The target is the mercuric resistance operon regulatory protein from Gammaproteobacteria.

Target sequence: MKIGELAQRTQVSVRMLRFYESLGLLTPTRNAAGYRLYDEEDMAQVAKIRLLQQAGLALKDIARLHDCLHDRPQAFCPALRDKLRACQAETATRITLLQETQTLLARLLREEDAKIK

Its binding site is mostly helical, a hydrophobic patch bordered by positively charged side chains. The design set against it is a 92-residue minibinder.

Starting design: GVSERALRDFTIDQAEAADRAGSADMSDEEFARVQAESVVRFLERERARNGEPPLSASGPSSQEEIAIFVNRIVRGEEPLLDAARRLLAAVQ

The two are predicted to dock like this:
Amino acid sequence: MKIGELAQRTQVSVRMLRFYESLGLLTPTRNAAGYRLYDEEDMAQVAKIRLLQQAGLALKDIARLHDCLHDRPQAFCPALRDKLRACQAETATRITLLQETQTLLARLLREEDAKIK
Amino acid sequence: GVSERALRDFTIDQAEAADRAGSADMSDEEFARVQAESVVRFLERERARNGEPPLSASGPSSQEEIAIFVNRIVRGEEPLLDAARRLLAAVQ
């Protein structure tokens, strides 16, 4: 498929897809006529990139580890796993802080409700 | 001097942030100019952090290299990352 179809199917802008290529994250093949074509593997790679971004990884980190993404599609290399563990730990910290805030709000509202009678 | 890795990381972060900000009303040339100017501002900031003189005070050749860089990006003649690396090499 051409880049316009890839953009539509992956919901990634043409600008960003060209940027992915410049980072080495996409390596389109050429047909006998020399046209650059994207295949189902390219679509899977774009979907993987977006999944990692949704998990909190910066594109610069994804690009740094791109060989890991290509060589082991069903497993992550140790460096990528370390980044994911860091994101997981940061998320756990945010959950704890939000729980503490929720507890504080419940206490403040209980104390104010007691003043009303 | 300014680290090539720091420049690469900034350039990738800036492209990602600009895409999220919704540039649908922006032409490809306007988008490219914003990205190129952001790279130049980053270089100036990092040089200041390193105690280096600003490129504007480093003489006409540095100003010319910046103008060449911006123009090549705006005209779509070179990928942003490759051009940014070349600018860094030219001004250090």
């Amino acid at each position: 498929m051409k880049i316009g179809e890839l953009a539509q199917r992956t919901q990634v802008s043409v600008r960003m897809l060209r940027f992915y290529e410049s980072l080495g994250l996409l390596t389109p093949t050429r047909n006998a006529a020399g046209y650059r074509l994207y295949d189902e593997e390219d679509m899977a790679q774009v979907a993987k990139i977006r999944l990692l971004q949704q998990a909190g990884l910066a594109l610069k980190d994804i690009a740094r580890l791109h060989d890991c993404l290509h060589d082991r599609p069903q497993a992550f290399c140790p460096a990528l796993r370390d980044k994911l563990r860091a994101c997981q730990a940061e998320t756990a910290t945010r959950i704890t802080l939000l729980q503490e805030t929720q507890t504080l709000l419940a206490r403040l509202l209980r104390e104010e409700d007691a003043k009303i009678k | 001097g300014v680290s090539e890795r720091a420049l690469r990381d900034f350039t990738i972060d800036q492209a990602e942030a600009a895409d999220r900000a919704g540039s649908a009303d922006m032409s490809d040339e306007e988008f490219a100019r914003v990205q190129a100017e952001s790279v130049v501002r980053f270089l100036e900031r990092e040089r200041a952090r390193n105690g280096e003189p600003p490129l504007s005070a480093s003489g006409p050749s540095s100003q010319e290299e910046i103008a060449i860089f911006v123009n090549r990006i705006v005209r779509g003649e070179e990928p942003l990352l490759d051009a940014a690396r070349r600018l860094l090499a030219a001004v250090q």

On the target, Met16, Phe19, Leu23 and Leu59 supply the hydrophobic surface, while the charged residues include Arg15, Arg18, Lys60 and Arg64. Every structure and binding outcome described here is a computational prediction, not a measurement. Each mutant is made from, and compared with, the working design, meaning the best one so far.

## Mutant 1: D9Q

What happens when Asp9, in binder helix 1, becomes a neutral glutamine?

Result: D9Q scores far below the starting design. Asp9 rests against target Lys60 and forms a salt bridge with target Arg64, whereas the mutant cannot be placed reliably on the target. Losing the negative charge is a plausible cause.

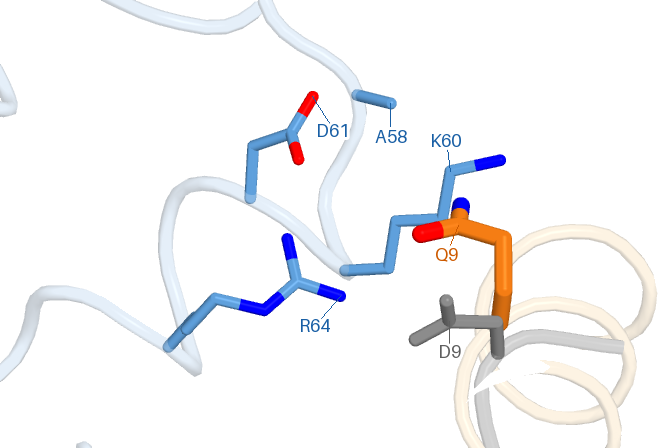
D9Q overlaid on the earlier pose, with the old side chain gray, the new one orange, and target Ala58, Lys60, Asp61 and Arg64 blue. Here and below, any dashes link polar atoms that lie close in one sampled model; only those that persist from model to model count as bonds in the text.

## Mutant 2: D13E

How does lengthening binder Asp13 to glutamate, one helical turn along, affect the complex?

Result: Predicted affinity falls sharply with D13E. Asp13 packs and pairs its charge with target Lys60, but no dependable binding mode emerges for the mutant. Since the charge is unchanged, the reach of the side chain probably matters.

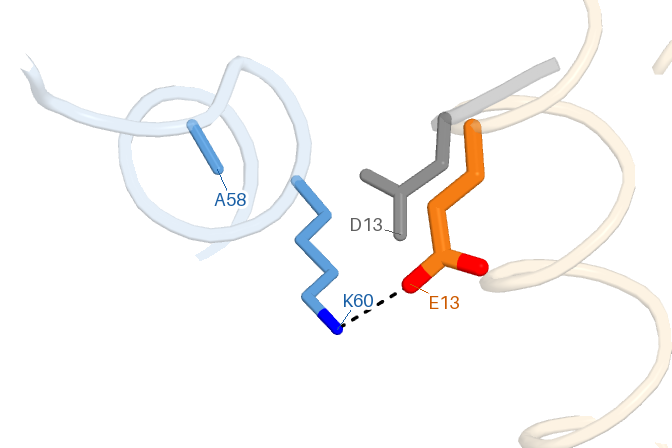
D13E beside target Ala58 and Lys60.

## Mutant 3: V91Q

What does a polar glutamine do in place of Val91, in binder helix 4?

Result: V91Q is expected to hurt badly. Val91 has no consistent contact with the target, yet the mutant's placement becomes uncertain. The contacts do not explain this, though an effect on the binder's own fold is possible.

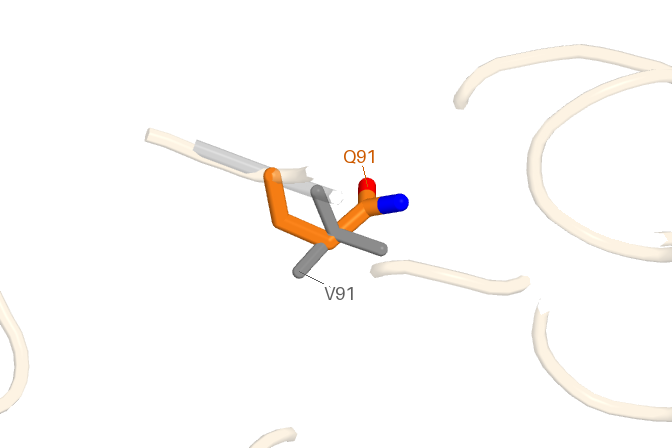
V91Q overlaid on the earlier pose, with no target residue near enough to draw.

## Mutant 4: R5G

Does it matter if Arg5, in binder helix 1, is cut back to glycine?

Result: R5G scores about level with the working design and is not kept. Arg5 sits near the similarly charged target Arg64, while glycine makes no lasting contact. Removing this apparent repulsion brings no net gain.

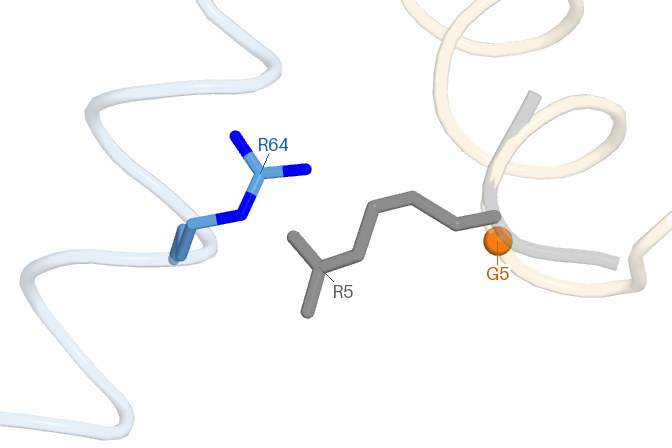
R5G near target Arg64.

## Mutant 5: S23K

How does lysine fare in place of Ser23, in the loop after binder helix 1?

Result: The predicted effect of S23K is negative. The backbones of binder Ser23 and Met26 hydrogen-bond to target Arg15, and the mutant loses these bonds. Lysine may repel the arginine or reshape the loop that holds it.

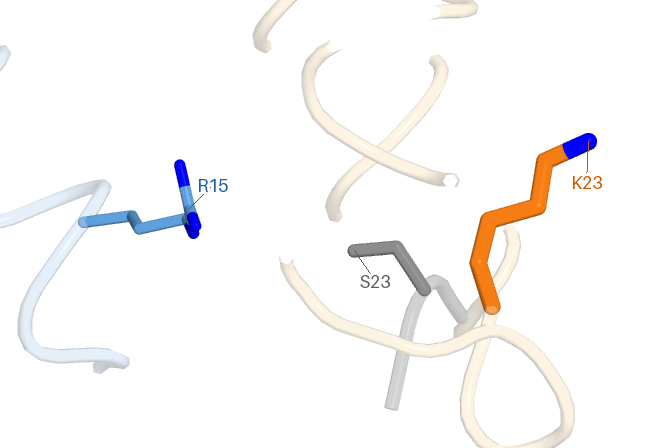
S23K with target Arg15.

## Mutant 6: E16D

What follows from shortening Glu16, in binder helix 1, to aspartate?

Result: E16D is predicted to destabilize the complex greatly. Glu16 hydrogen-bonds to target Gln53 and to the backbone of target Leu59, and also lies against that leucine. The mutant has no convincing docked arrangement, perhaps because the shorter acid cannot reach these partners.

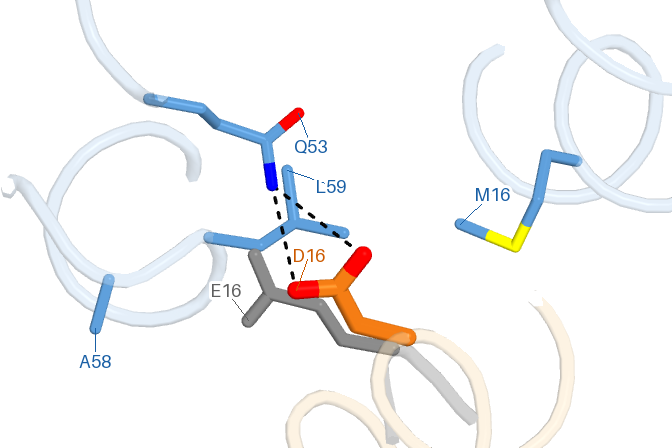
E16D among target Met16, Gln53, Ala58 and Leu59.

## Mutant 7: E16V

And if binder Glu16 becomes a hydrophobic valine?

Result: E16V scores far below the working design, and its position on the target is unresolved. Valine's side chain cannot make the hydrogen bonds to target Gln53 and Leu59. Together with E16D, this suggests that the position needs both length and a polar tip.

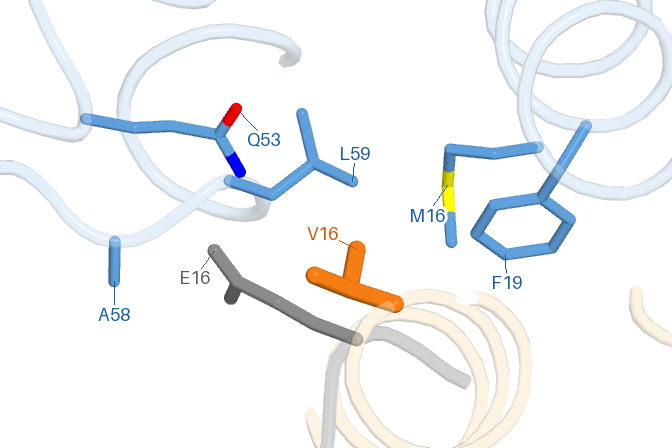
E16V overlaid on the earlier pose, with target Met16, Phe19, Gln53, Ala58 and Leu59.

## Mutant 8: D9L

How does leucine compare with aspartate at binder position 9?

Result: Predicted affinity falls steeply with D9L, and no trustworthy complex is obtained. Leucine could in principle lean on target Lys60 as Asp9 does, but it cannot form the salt bridge to target Arg64. Nonpolar bulk seems a poor substitute.

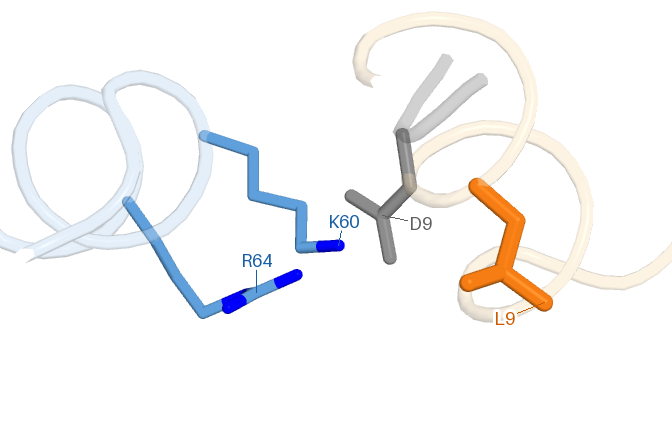
D9L overlaid on the earlier pose, beside target Lys60 and Arg64.

## Mutant 9: D9R

What if arginine reverses the charge of binder Asp9?

Result: The predicted effect of D9R is strongly negative, leaving the binding mode uncertain. Arginine would bring a positive charge to target Lys60 and Arg64. Glutamine, leucine and arginine all remove the carboxylate, which is the likeliest shared reason for their outcomes.

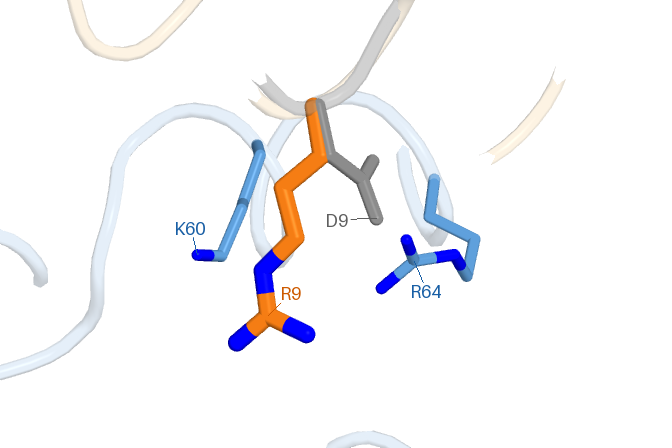
D9R overlaid on the earlier pose, beside target Lys60 and Arg64.

## Mutant 10: R8K

What comes of exchanging Arg8, in binder helix 1, for the equally positive lysine?

Result: R8K is expected to hurt severely. Arg8 only grazes target Leu23, Lys60 and Ala63, yet the mutant cannot be positioned with confidence. Such light contacts do not account for so large an effect.

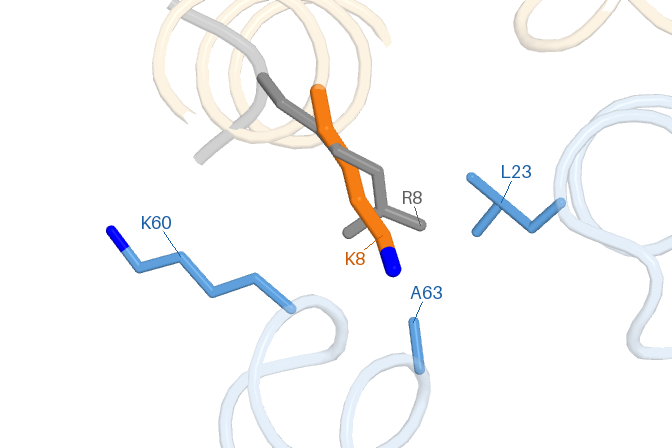
R8K with target Leu23, Lys60 and Ala63.

## Mutant 11: A15F

What happens when the small Ala15, in binder helix 1, becomes phenylalanine?

Result: Predicted affinity rises sharply, and the A15F mutant becomes the working design. Alanine packs only against target Phe19, whereas the ring also reaches target Arg15 and Met16. It probably covers nonpolar surface that a methyl group leaves exposed.

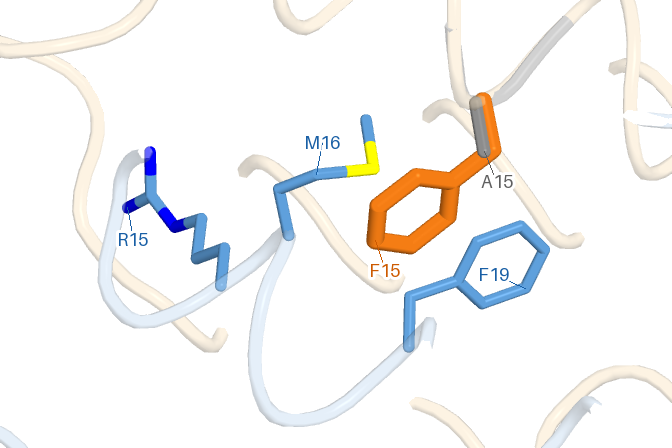
A15F against target Arg15, Met16 and Phe19.

## Mutant 12: R5E

With A15F in place, what does turning binder Arg5 into glutamate do?

Result: R5E leaves predicted affinity about unchanged and is not carried forward. Glutamate replaces the like-charge pairing with a salt bridge to target Arg64, but binder Arg8 now lies near that same arginine. These effects may cancel, or the bridge may simply be worth little.

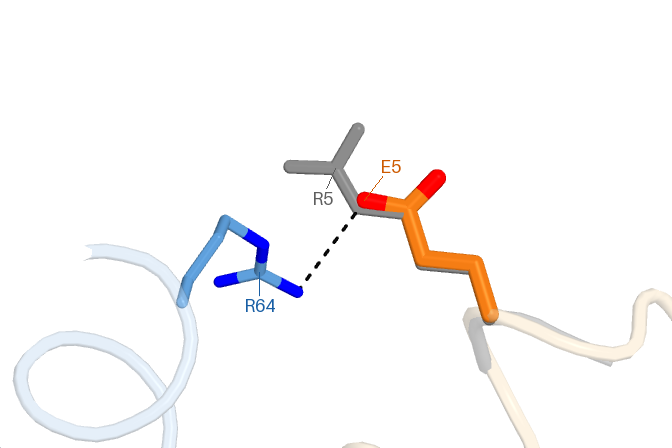
R5E near target Arg64.

## Mutant 13: I12V

Does trimming Ile12, in binder helix 1, to valine change anything?

Result: The predicted effect of I12V is roughly neutral, so isoleucine stays. Valine keeps the packing with target Phe19, Leu59 and Lys60 but no longer reaches target Leu23. That particular contact appears dispensable in this design.

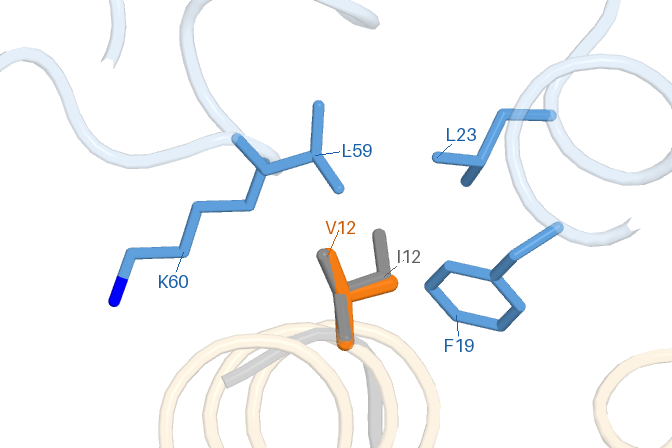
I12V among target Phe19, Leu23, Leu59 and Lys60.

## Mutant 14: R75Y

How does tyrosine fare in place of Arg75, in binder helix 3?

Result: R75Y is predicted to stabilize the complex and joins A15F in the working design. Arg75 has no persistent target contact, and tyrosine only brushes target Arg18 and Arg36.

More changes elsewhere. Binder Thr11 and Ile73 now pack against target Phe19, and binder Asp19 trades a hydrogen bond to target Ser13 for a salt bridge with target Arg50. Target Arg15 loses its packing with binder Phe15 and a hydrogen bond from the backbone of binder Ser27. The gain may come from this resettling, or from removing a positive charge near target arginines.

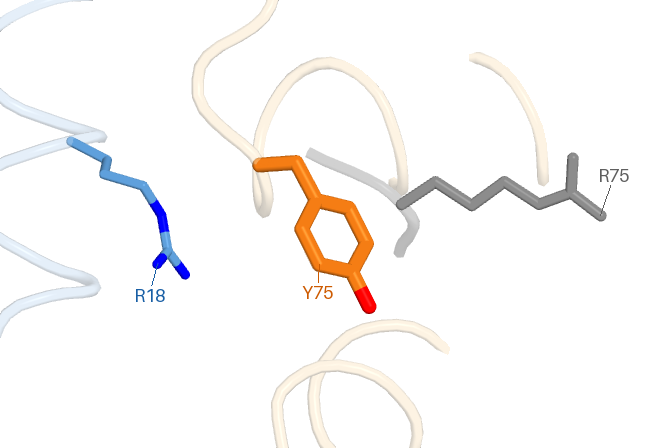
R75Y near target Arg18, with the old binder overlaid on the new pose.

## Mutant 15: I73M

What does a flexible methionine do in place of Ile73, in binder helix 3?

Result: I73M scores on a par with the working design and is set aside. Methionine keeps the contact with target Phe19 and adds target Ser22. The backbones of binder Tyr75 and Glu78 gain hydrogen bonds to target Arg36 and Ser22, respectively, while binder Leu80 loses its packing with target Phe19. New contacts need not add up to an improvement.

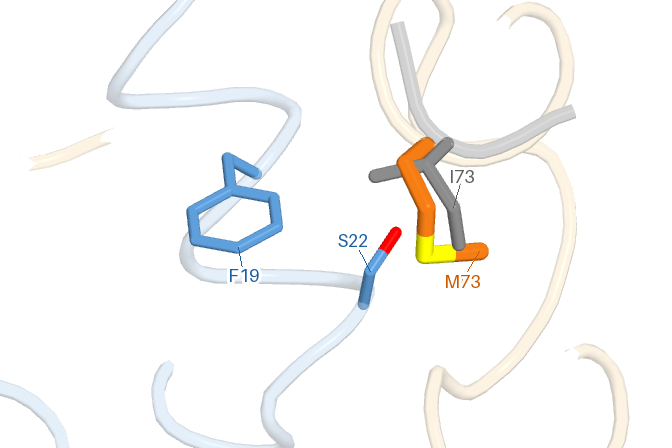
I73M beside target Phe19 and Ser22.

## Mutant 16: V74T

What if the neighbouring binder Val74 becomes threonine, similar in shape but polar?

Result: V74T is expected to make little difference and is not adopted. The backbone hydrogen bond to target Arg18 survives, and threonine adds packing with target Arg15. The backbone of binder Tyr75 gains a hydrogen bond to target Arg36, but binder Phe15 loses its packing with target Met16, possibly offsetting the gains.

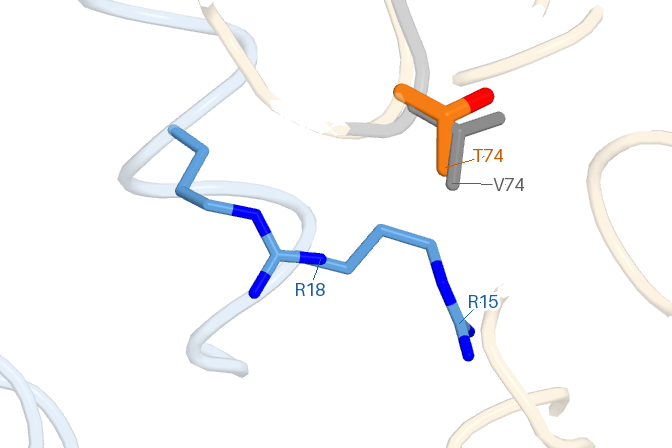
V74T with target Arg15 and Arg18.

## Mutant 17: R5Q

How does an uncharged glutamine compare with binder Arg5?

Result: Predicted affinity holds about steady with R5Q, so arginine remains. The like-charge pairing with target Arg64 gives way to a faint contact. With glycine, glutamate and glutamine all making little difference, this position seems to contribute little.

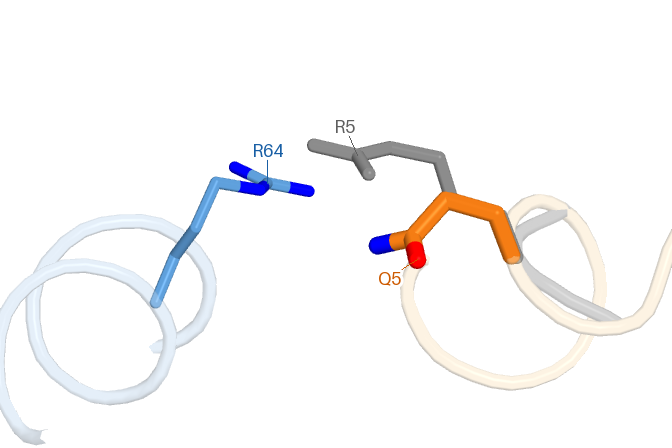
R5Q near target Arg64.

## Mutant 18: F15Y

What does adding a hydroxyl to binder Phe15, making it tyrosine, do?

Result: F15Y scores below the working design. Tyrosine still packs with target Met16 and Phe19 and adds a hydrogen bond to the backbone of target Arg15, while binder Leu81 gains contact with target Phe19 and Leu23. However, binder Thr11 and Ile73 lose their packing with target Phe19, and binder Asp19 switches from target Arg50 back to Ser13. The hydroxyl may shift the binder out of the arrangement that came with R75Y.

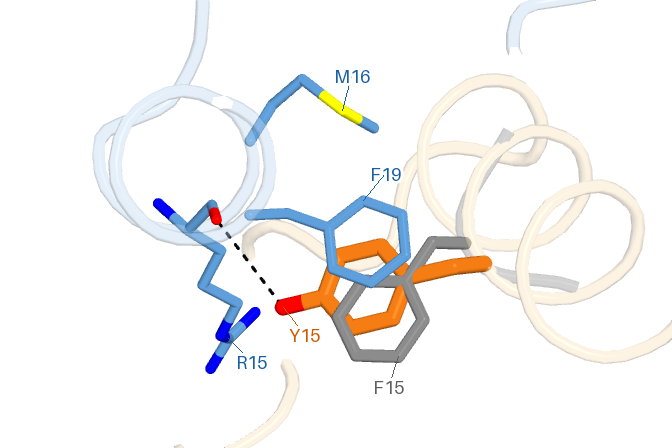
F15Y against target Arg15, Met16 and Phe19.

## The final design

The best design is A15F+R75Y, which scores far above the start and has a confidently predicted interface.

Final sequence: GVSERALRDFTIDQFEAADRAGSADMSDEEFARVQAESVVRFLERERARNGEPPLSASGPSSQEEIAIFVNRIVYGEEPLLDAARRLLAAVQ

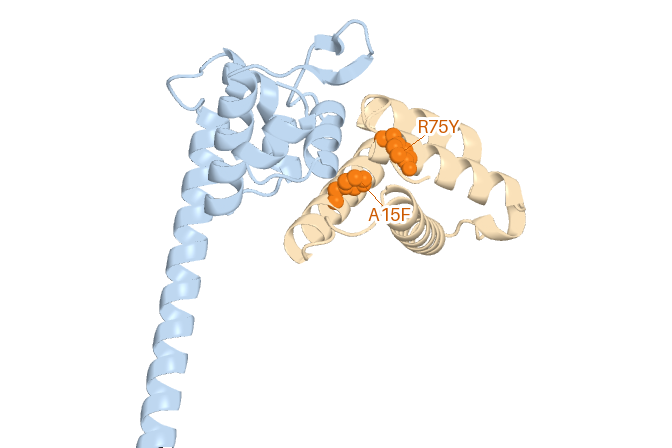
The whole final complex, with the target pale blue, the binder pale orange and the A15F+R75Y side chains as orange spheres.

## What this target wants

The predictions favor a binder whose first helix combines hydrophobic packing with precisely placed acids. Binder Phe15, the source of the largest gain, covers target Met16 and Phe19. Isoleucine or valine suits binder position 12, and binder Thr11, Ile73 and Leu80 add packing around target Phe19. Among the acids, binder Asp9 pairs with target Arg64, binder Asp13 pairs with target Lys60, and binder Glu16 reaches target Gln53 and the Leu59 backbone.

Beyond that helix, the predictions favor tyrosine over arginine at binder position 75, and serine over lysine at position 23, where the loop backbone holds target Arg15. Binder positions 5, 73 and 74 tolerate the substitutions tried.

The changes to avoid in the binder, by these predictions, are removing the charge of Asp9, lengthening Asp13, shortening Glu16 or making it valine, and adding a hydroxyl to Phe15. R8K and V91Q are also strongly disfavored, so a residue with little or no target contact is not necessarily free to change.